The target was translation initiation factor IF-3 from the Parcubacteria group.

Target sequence: MQRRYHKPKPLKEVVKELRVNQKITAPEVRLIDSLGNNIGVVSLASALQSAADAELDLIEVFPLASPPVVKIMDYGQYKYELEKQGRKNKAHQKVSELKSVRLSFRIKGQDLETKKKQAAEFLAAGHKVKIEIILKGREKAHKDLAVNNLKAFINALGANLKIIQPVTCLGGQITAIVCQ

Starting minibinder: HEEGEEEEGEEEQERERRRQREYLRQMNYLETQLYLIPFFYRESGGESPSNRELYGELAAGFRRRMRELRRQQ

Folding the sequences together gives this model.
Amino acid sequence: MQRRYHKPKPLKEVVKELRVNQKITAPEVRLIDSLGNNIGVVSLASALQSAADAELDLIEVFPLASPPVVKIMDYGQYKYELEKQGRKNKAHQKVSELKSVRLSFRIKGQDLETKKKQAAEFLAAGHKVKIEIILKGREKAHKDLAVNNLKAFINALGANLKIIQPVTCLGGQITAIVCQ
Amino acid sequence: HEEGEEEEGEEEQERERRRQREYLRQMNYLETQLYLIPFFYRESGGESPSNRELYGELAAGFRRRMRELRRQQ
Repeated sequence: MQRRYHKPKPLKEVVKELRVNQKITAPEVRLIDSLGNNIGVVSLASALQSAADAELDLIEVFPLASPPVVKIMDYGQYKYELEKQGRKNKAHQKVSELKSVRLSFRIKGQDLETKKKQAAEFLAAGHKVKIEIILKGREKAHKDLAVNNLKAFINALGANLKIIQPVTCLGGQITAIVCQ
Repeated sequence: HEEGEEEEGEEEQERERRRQREYLRQMNYLETQLYLIPFFYRESGGESPSNRELYGELAAGFRRRMRELRRQQ
């Protein structure tokens, strides 16, 4: 292949795959020895031999690099470190979810205020909020009114909302997605 | 009856949950890679210019990818 600009592998693929020993496919790799030293770019065959000589594994520890970085290391130790750090990372991650707030076509009064409060609480917690009006039967003839009602609801939630999905009409559903 | 519309709403919520789970999986992967860099660097015991350059470039690259991933959420 002519040398073209090569994008790294998609992050989705890398997350799902751990390559060890014979599963490594790159013809050249950057080798880190068992002591953590950067040996440089070597052939895959040379890296595999070095791992075998050390009675350890060859692990593709940084597949997103170009060339991929491999390390001579015990596989069990590597998996242990990955699992340990993965648990710590998940414990510290902030989770933003998509919350749904559904309005009836004719919502008014206390029910409307309850829905406004619910949406505001979700937004304050850092969630994305999908706001939807489901039109039923003859209500489907009044999409323009439903769109206006949804826009008014969003305006009442605050002036500084980010619009993730603008108000859209699809079949009998009028939807928008917002966040702070 | 408008059961199909309710299913579309639930399908959109499920798609968002899947995107969120994927984001967390990808972010956890990148954070773990950033942890491994100083772990391997300390293992070397030395600060050779070659080691410092490699590990520095890797860390910078992963931090950029994390910033990009955050912007998409």

All structures and outcomes here came from computational predictions, not measurements.

The first design combined Glu6→Leu, Glu31→Asp and Glu43→Asp. In the binder's first helix, Glu6 and Glu31 had only grazed the target, while Glu43 formed a salt bridge with target Lys71. As far as predicted binding went, the combination was neutral, and the starting design stayed. Leu6 settled against target Gln173, Asp31 remained peripheral, and Asp43 kept the salt bridge, suggesting that a shorter acidic side chain could do the same job.

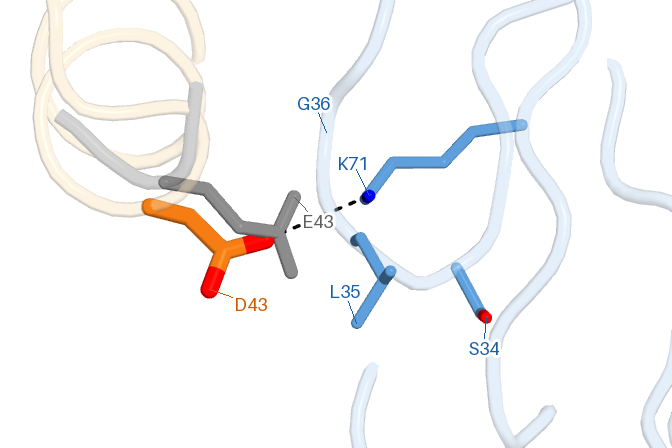
Glu43→Asp near target Leu35, Gly36 and Lys71, with the old side chain in gray, the new one in orange and target residues in blue. These views use one predicted model apiece and draw its polar contacts as dashes; only those that persist from model to model count as bonds in the text.

Next came Tyr55→Met, in the binder's second helix. The tyrosine had rested on target Ile32 and hydrogen-bonded to the backbone of target Gly36. With this substitution, the predicted verdict for binding was impairment. Methionine found no lasting contact, probably because its flexible chain offered neither a broad ring nor a hydroxyl.

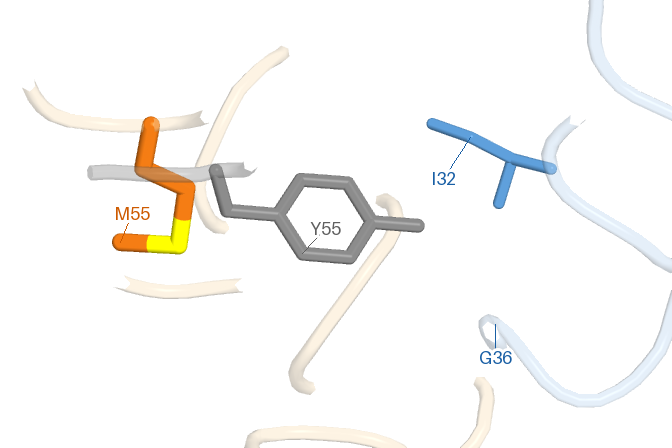
Tyr55→Met beside target Ile32 and Gly36.

Tyr55→Leu replaced the same tyrosine, the partner of target Ile32 and Gly36, with a branched side chain. Computed affinity turned out lower, so the binder kept Tyr55. Leucine also failed to engage the target steadily. Together, the two replacements suggested that hydrophobicity was not enough here, although they did not separate the value of the ring from that of the hydroxyl.

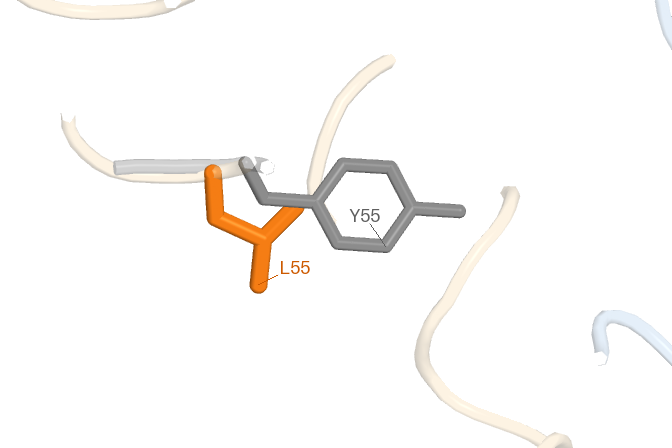
Tyr55→Leu, with the old binder laid onto the new pose and no target residue near enough to draw.

Gln20→Arg and Phe39→Lys were then made together in the first helix, where Gln20 had brushed target Ser96 and Phe39 had leaned on target Glu81. For modelled binding, the pair was beneficial, and this became the best design so far. Arg20 only skimmed target Glu97, Lys39 lay against target Glu81, and binder Tyr29 picked up target Pro63. A positive side chain plausibly suited the neighboring glutamate better than a phenyl ring did, but neither substitution was tested alone.

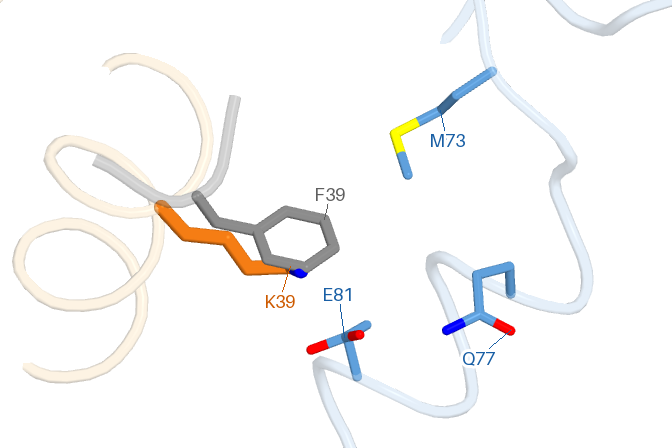
Phe39→Lys with target Met73, Gln77 and Glu81.

On that background came Leu24→Phe, Tyr35→Glu and Glu43→Arg. Leu24 had touched target Gln93 and Val95, Tyr35 had hydrogen-bonded to target Glu81 and rested on Gln85, and Glu43 had paired with target Lys71. The predicted verdict was severe impairment, and the set was dropped. Phe24 and Glu35 kept only target Gln93 and Gln85, respectively, and Arg43 had no stable partner. Placing an acid near the target's Glu81 and a base near its Lys71 may have caused repulsion, though the bulkier Phe24 could also have contributed.

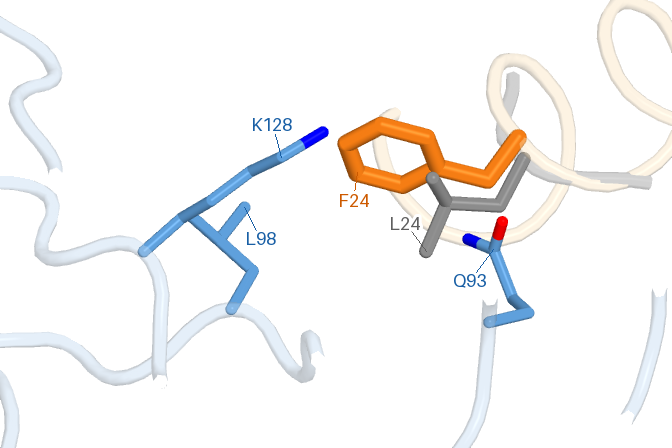
Leu24→Phe with target Gln93, Leu98 and Lys128, the old binder laid onto the new pose.

Tyr29→Trp and Phe40→Gln changed two aromatic residues of the first helix. Tyr29 had contacted target Leu11, Val14, Val15 and Pro63, while Phe40 sat among target Val61, Phe62, Lys71 and Met73. Predicted affinity came out far lower, and neither substitution was kept. The binder shifted, with Trp29 holding only target Val15 and Gln40 hardly reaching target Lys71 and Tyr78. Glutamine was probably too polar for this largely hydrophobic patch, and tryptophan may have fitted poorly in the tyrosine's place.

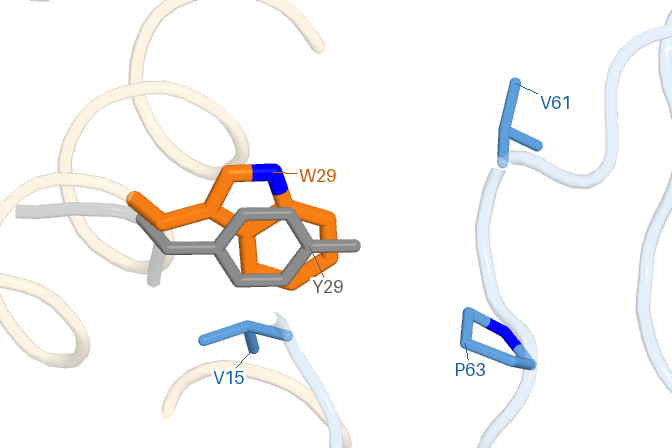
Tyr29→Trp with target Val15, Val61 and Pro63, the old binder laid onto the new pose.

Another design paired Asn28→Ser with Leu58→Glu. Asn28 had hydrogen-bonded to target Asn89, and Leu58, on the second helix, had pressed against target Phe62. As far as binding went, the pair was predicted to be highly detrimental, and it was set aside. The binder could no longer be placed reliably, so no new contacts could be read. One likely cause was the cost of burying a charged glutamate against an aromatic ring.

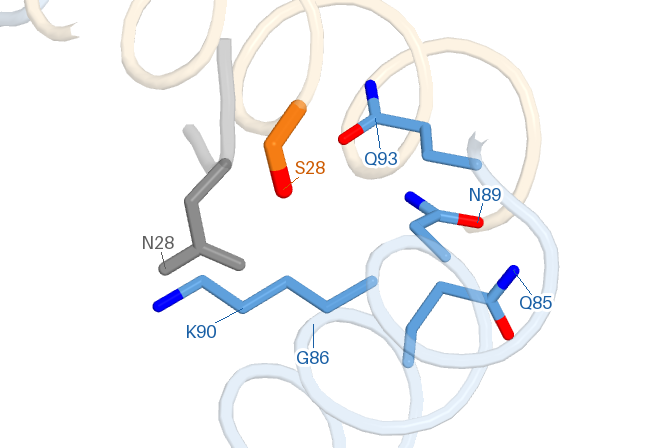
Asn28→Ser with target Gln85, Gly86, Asn89, Lys90 and Gln93.

Gly61→Leu added a side chain at a second-helix position that had made no consistent contact. The computed verdict for binding was improvement, making this the best design so far. Leu61 nestled against Leu64 and Ala65 in a target loop, and binder Arg65 gained a hydrogen bond to the backbone of target Lys9. Leucine probably covered unused hydrophobic surface, and it may also have steadied the helix, since it favors helices more than glycine does. The salt bridge from binder Glu43 to target Lys71 disappeared, so it was apparently dispensable.

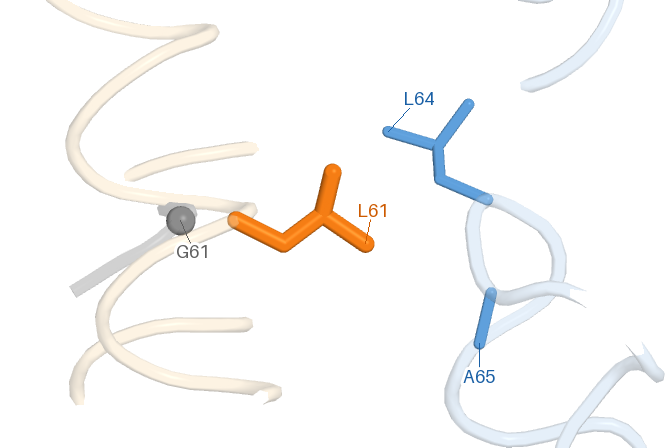
Gly61→Leu beside target Leu64 and Ala65.

The next design carried Arg20→Gln, Leu36→Phe and Phe62→His. Arg20 had lacked a steady partner, Leu36 had touched target Phe62 and Tyr78, and the binder's own Phe62 had touched the target's Phe62 and Leu64. Expected affinity turned out higher, and all three were carried forward. The restored Gln20 met target Ser96, His62 stayed against target Phe62, and Phe36 spanned target Phe62, Tyr78, Glu81 and Leu82. Binder Glu12 also gained a salt bridge with target Lys130. The ring at position 36 plausibly filled the space between the target's strand and helix more completely, but the credit belonged to the set.

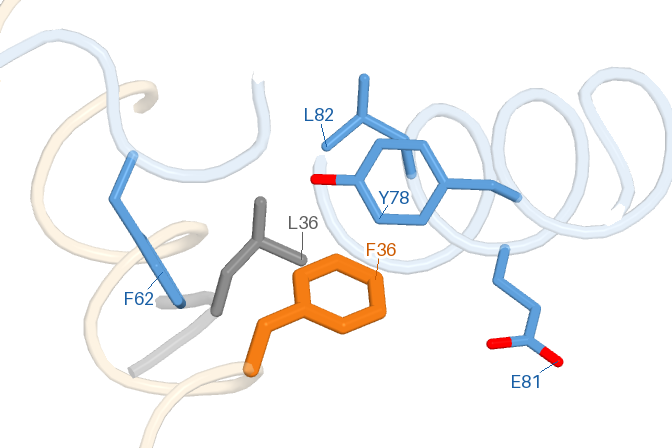
Leu36→Phe among target Phe62, Tyr78, Glu81 and Leu82.

Gln20→Met, Leu24→Phe and Leu61→Phe followed. Gln20 had rested on target Ser96, Leu24 had met target Gln93 through packing and a backbone hydrogen bond, and Leu61 had covered target Leu64 and Ala65. For predicted binding, the trio was strongly detrimental and was discarded. No trustworthy bound arrangement emerged. The new rings may have been too bulky for sites that accommodated leucine, though there were no contacts to confirm this.

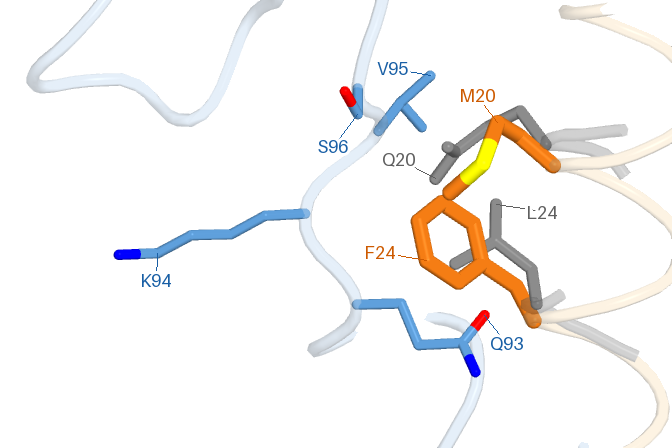
Leu24→Phe and Gln20→Met with target Gln93, Lys94, Val95 and Ser96, the variant laid onto the earlier design's pose.

Leu24→Glu, Ile37→His and Leu58→Ile involved both helices. Leu24 had lain against target Gln93, Ile37 against target Phe62, and Leu58 against target Phe62 and Val69. With these introduced, the modelled verdict was a large impairment, leaving the best design so far unchanged. The prediction again gave no dependable placement. A more polar residue at 37 and a differently branched one at 58 could have disturbed the fit around target Phe62, although Glu24 could not be excluded as a cause.

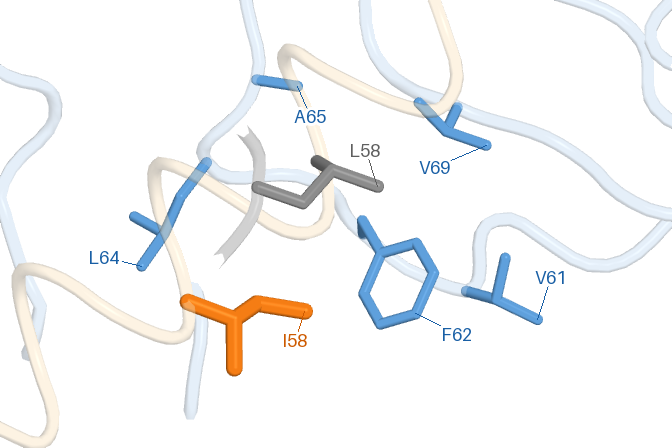
Leu58→Ile with target Val61, Phe62, Leu64, Ala65 and Val69, the variant laid onto the earlier design's pose.

Phe40→Val and Leu58→Ser brought in smaller side chains. Phe40 had contacted target Val61, Phe62, Lys71, Met73 and Tyr78, and Leu58 had contacted target Phe62 and Val69. Computed affinity was much lower, and the pair was not kept. The binder's position became uncertain, probably because both helices had given up hydrophobic bulk over the same patch.

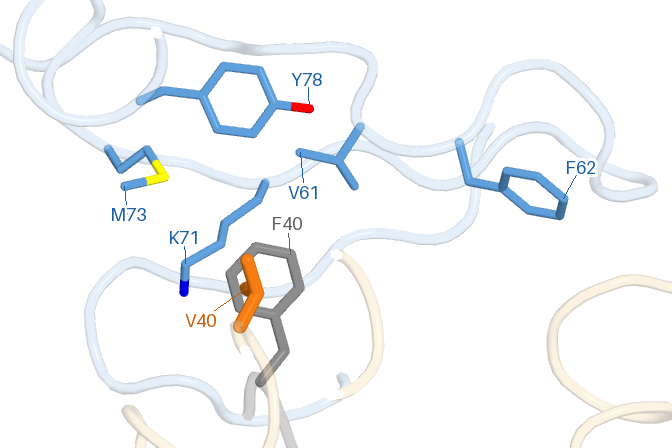
Phe40→Val among target Val61, Phe62, Lys71, Met73 and Tyr78.

Then came Phe40→Asp, Ser50→His and His62→Trp. Phe40 had occupied that same patch, Ser50 had grazed target Asn38, and His62 had leaned on target Phe62. As far as expected binding went, the set was very detrimental, and it too was dropped. Asp40 formed a salt bridge with target Lys71, His50 stayed marginal, and Trp62 reached target Phe62 and Leu64. The new charge pair seemingly could not repay the loss of the ring's packing. Each replacement of binder Phe40 had accompanied a large decline, though always alongside other substitutions.

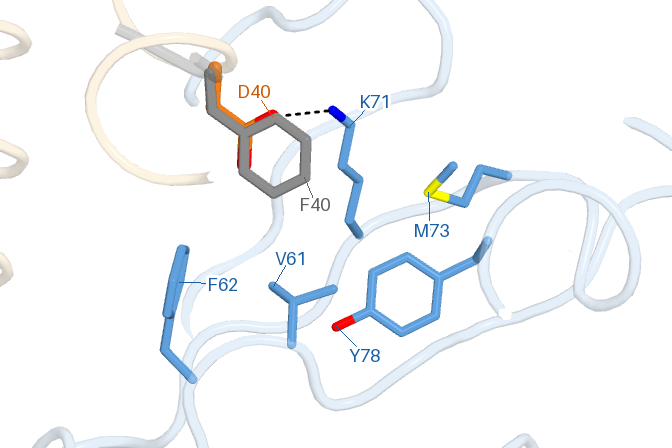
Phe40→Asp among target Val61, Phe62, Lys71, Met73 and Tyr78.

Glu5→Gln and Leu24→His both fell in the first helix. Glu5 had scarcely reached target Gln173, while Leu24 had its packing and backbone hydrogen bond with target Gln93. The predicted verdict for binding was essentially no change, so the best design so far stood. Gln5 remained peripheral, and His24 preserved the leucine's contacts while adding a hydrogen bond to the backbone of target Lys94. That bond may have gained little over bonding to water, but position 24 evidently could accept a small polar ring.

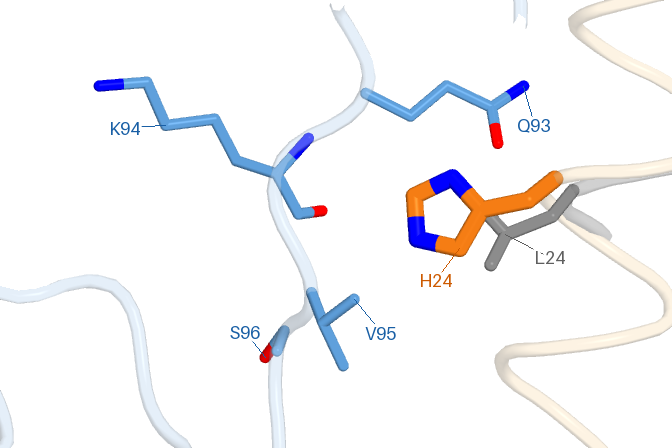
Leu24→His beside target Gln93, Lys94, Val95 and Ser96.

Asn28→Val was combined with Gln73→Arg. Asn28 had sat against target Gly86 and hydrogen-bonded to its backbone, while Gln73, at the binder's tail, had brushed target Lys128 and Lys162. Modelled affinity turned out about the same, and neither was adopted. Val28 touched target Gly86, Asn89 and Lys90, and Arg73 made only glancing contact. Packing may have compensated for the missing hydrogen bond. This tolerance also hinted that Leu58→Glu had been the more damaging half of its pairing with Asn28→Ser.

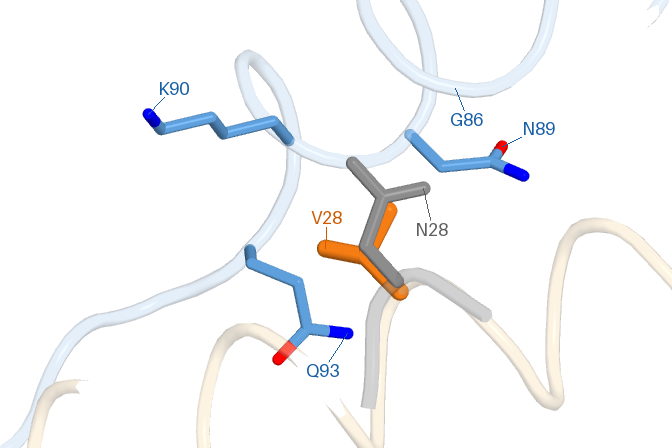
Asn28→Val with target Gly86, Asn89, Lys90 and Gln93.

Asn51→Asp altered a second-helix residue that had lightly touched target Gly36 and Asn38. For predicted binding, the substitution was neutral, and it was not retained. Asp51 just skimmed target Asn38, and some distant contacts in the first helix rearranged. The position was probably exposed enough to carry a charge at little cost.

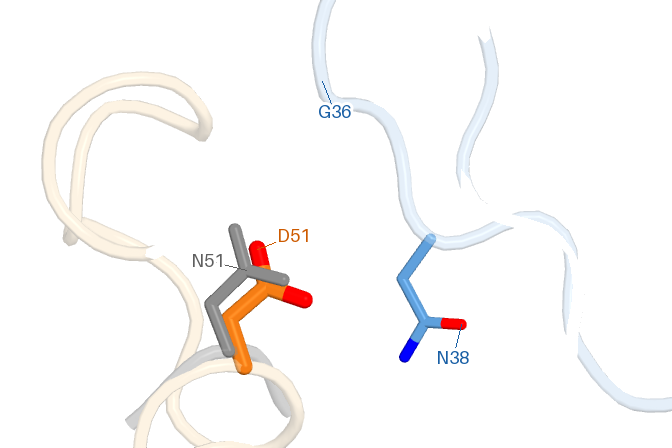
Asn51→Asp near target Gly36 and Asn38.

The best design overall carried Leu36→Phe, Phe39→Lys, Gly61→Leu and Phe62→His. It had a confidently modelled interface and was predicted to bind far better than the starting design.

Final sequence: HEEGEEEEGEEEQERERRRQREYLRQMNYLETQLYFIPKFYRESGGESPSNRELYGELAALHRRRMRELRRQQ

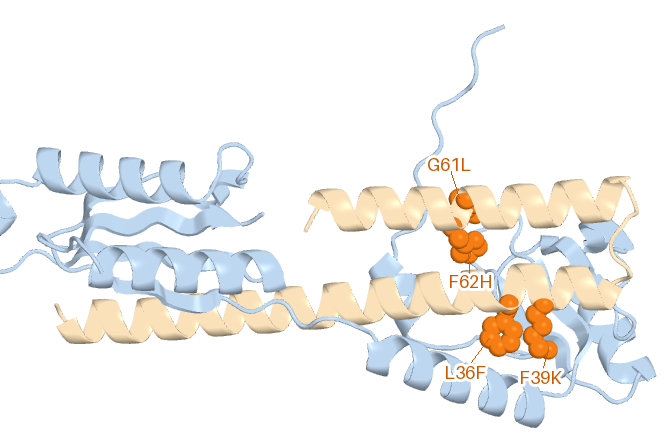
The whole final complex, with the target in pale blue, the binder in pale orange and side chains that differ from the start as orange spheres.

The predictions favored a binder that surrounded the target's Phe62 and its neighbors with hydrophobic side chains from both helices: phenylalanines at binder positions 36 and 40, isoleucine at 37 and leucine at 58. Much of that evidence came from combined substitutions. The clearest individual preferences were for tyrosine at 55, against target Ile32, and for leucine over glycine at 61, against target Leu64 and Ala65. Around this core, the favored design placed histidine at 62, lysine at 39 opposite target Glu81, and glutamates at 12 and 16 opposite target Lys130 and Lys128, while its Tyr29 covered target Val14 and Val15.

The edges were more forgiving, accepting histidine at binder position 24, valine at 28 and aspartate at 51 without clear gain. The predictions disfavored methionine or leucine at 55, along with combinations that put small or polar residues at 40 or 58, phenylalanine at 24 or 61, or like charges beside the target's Glu81 and Lys71.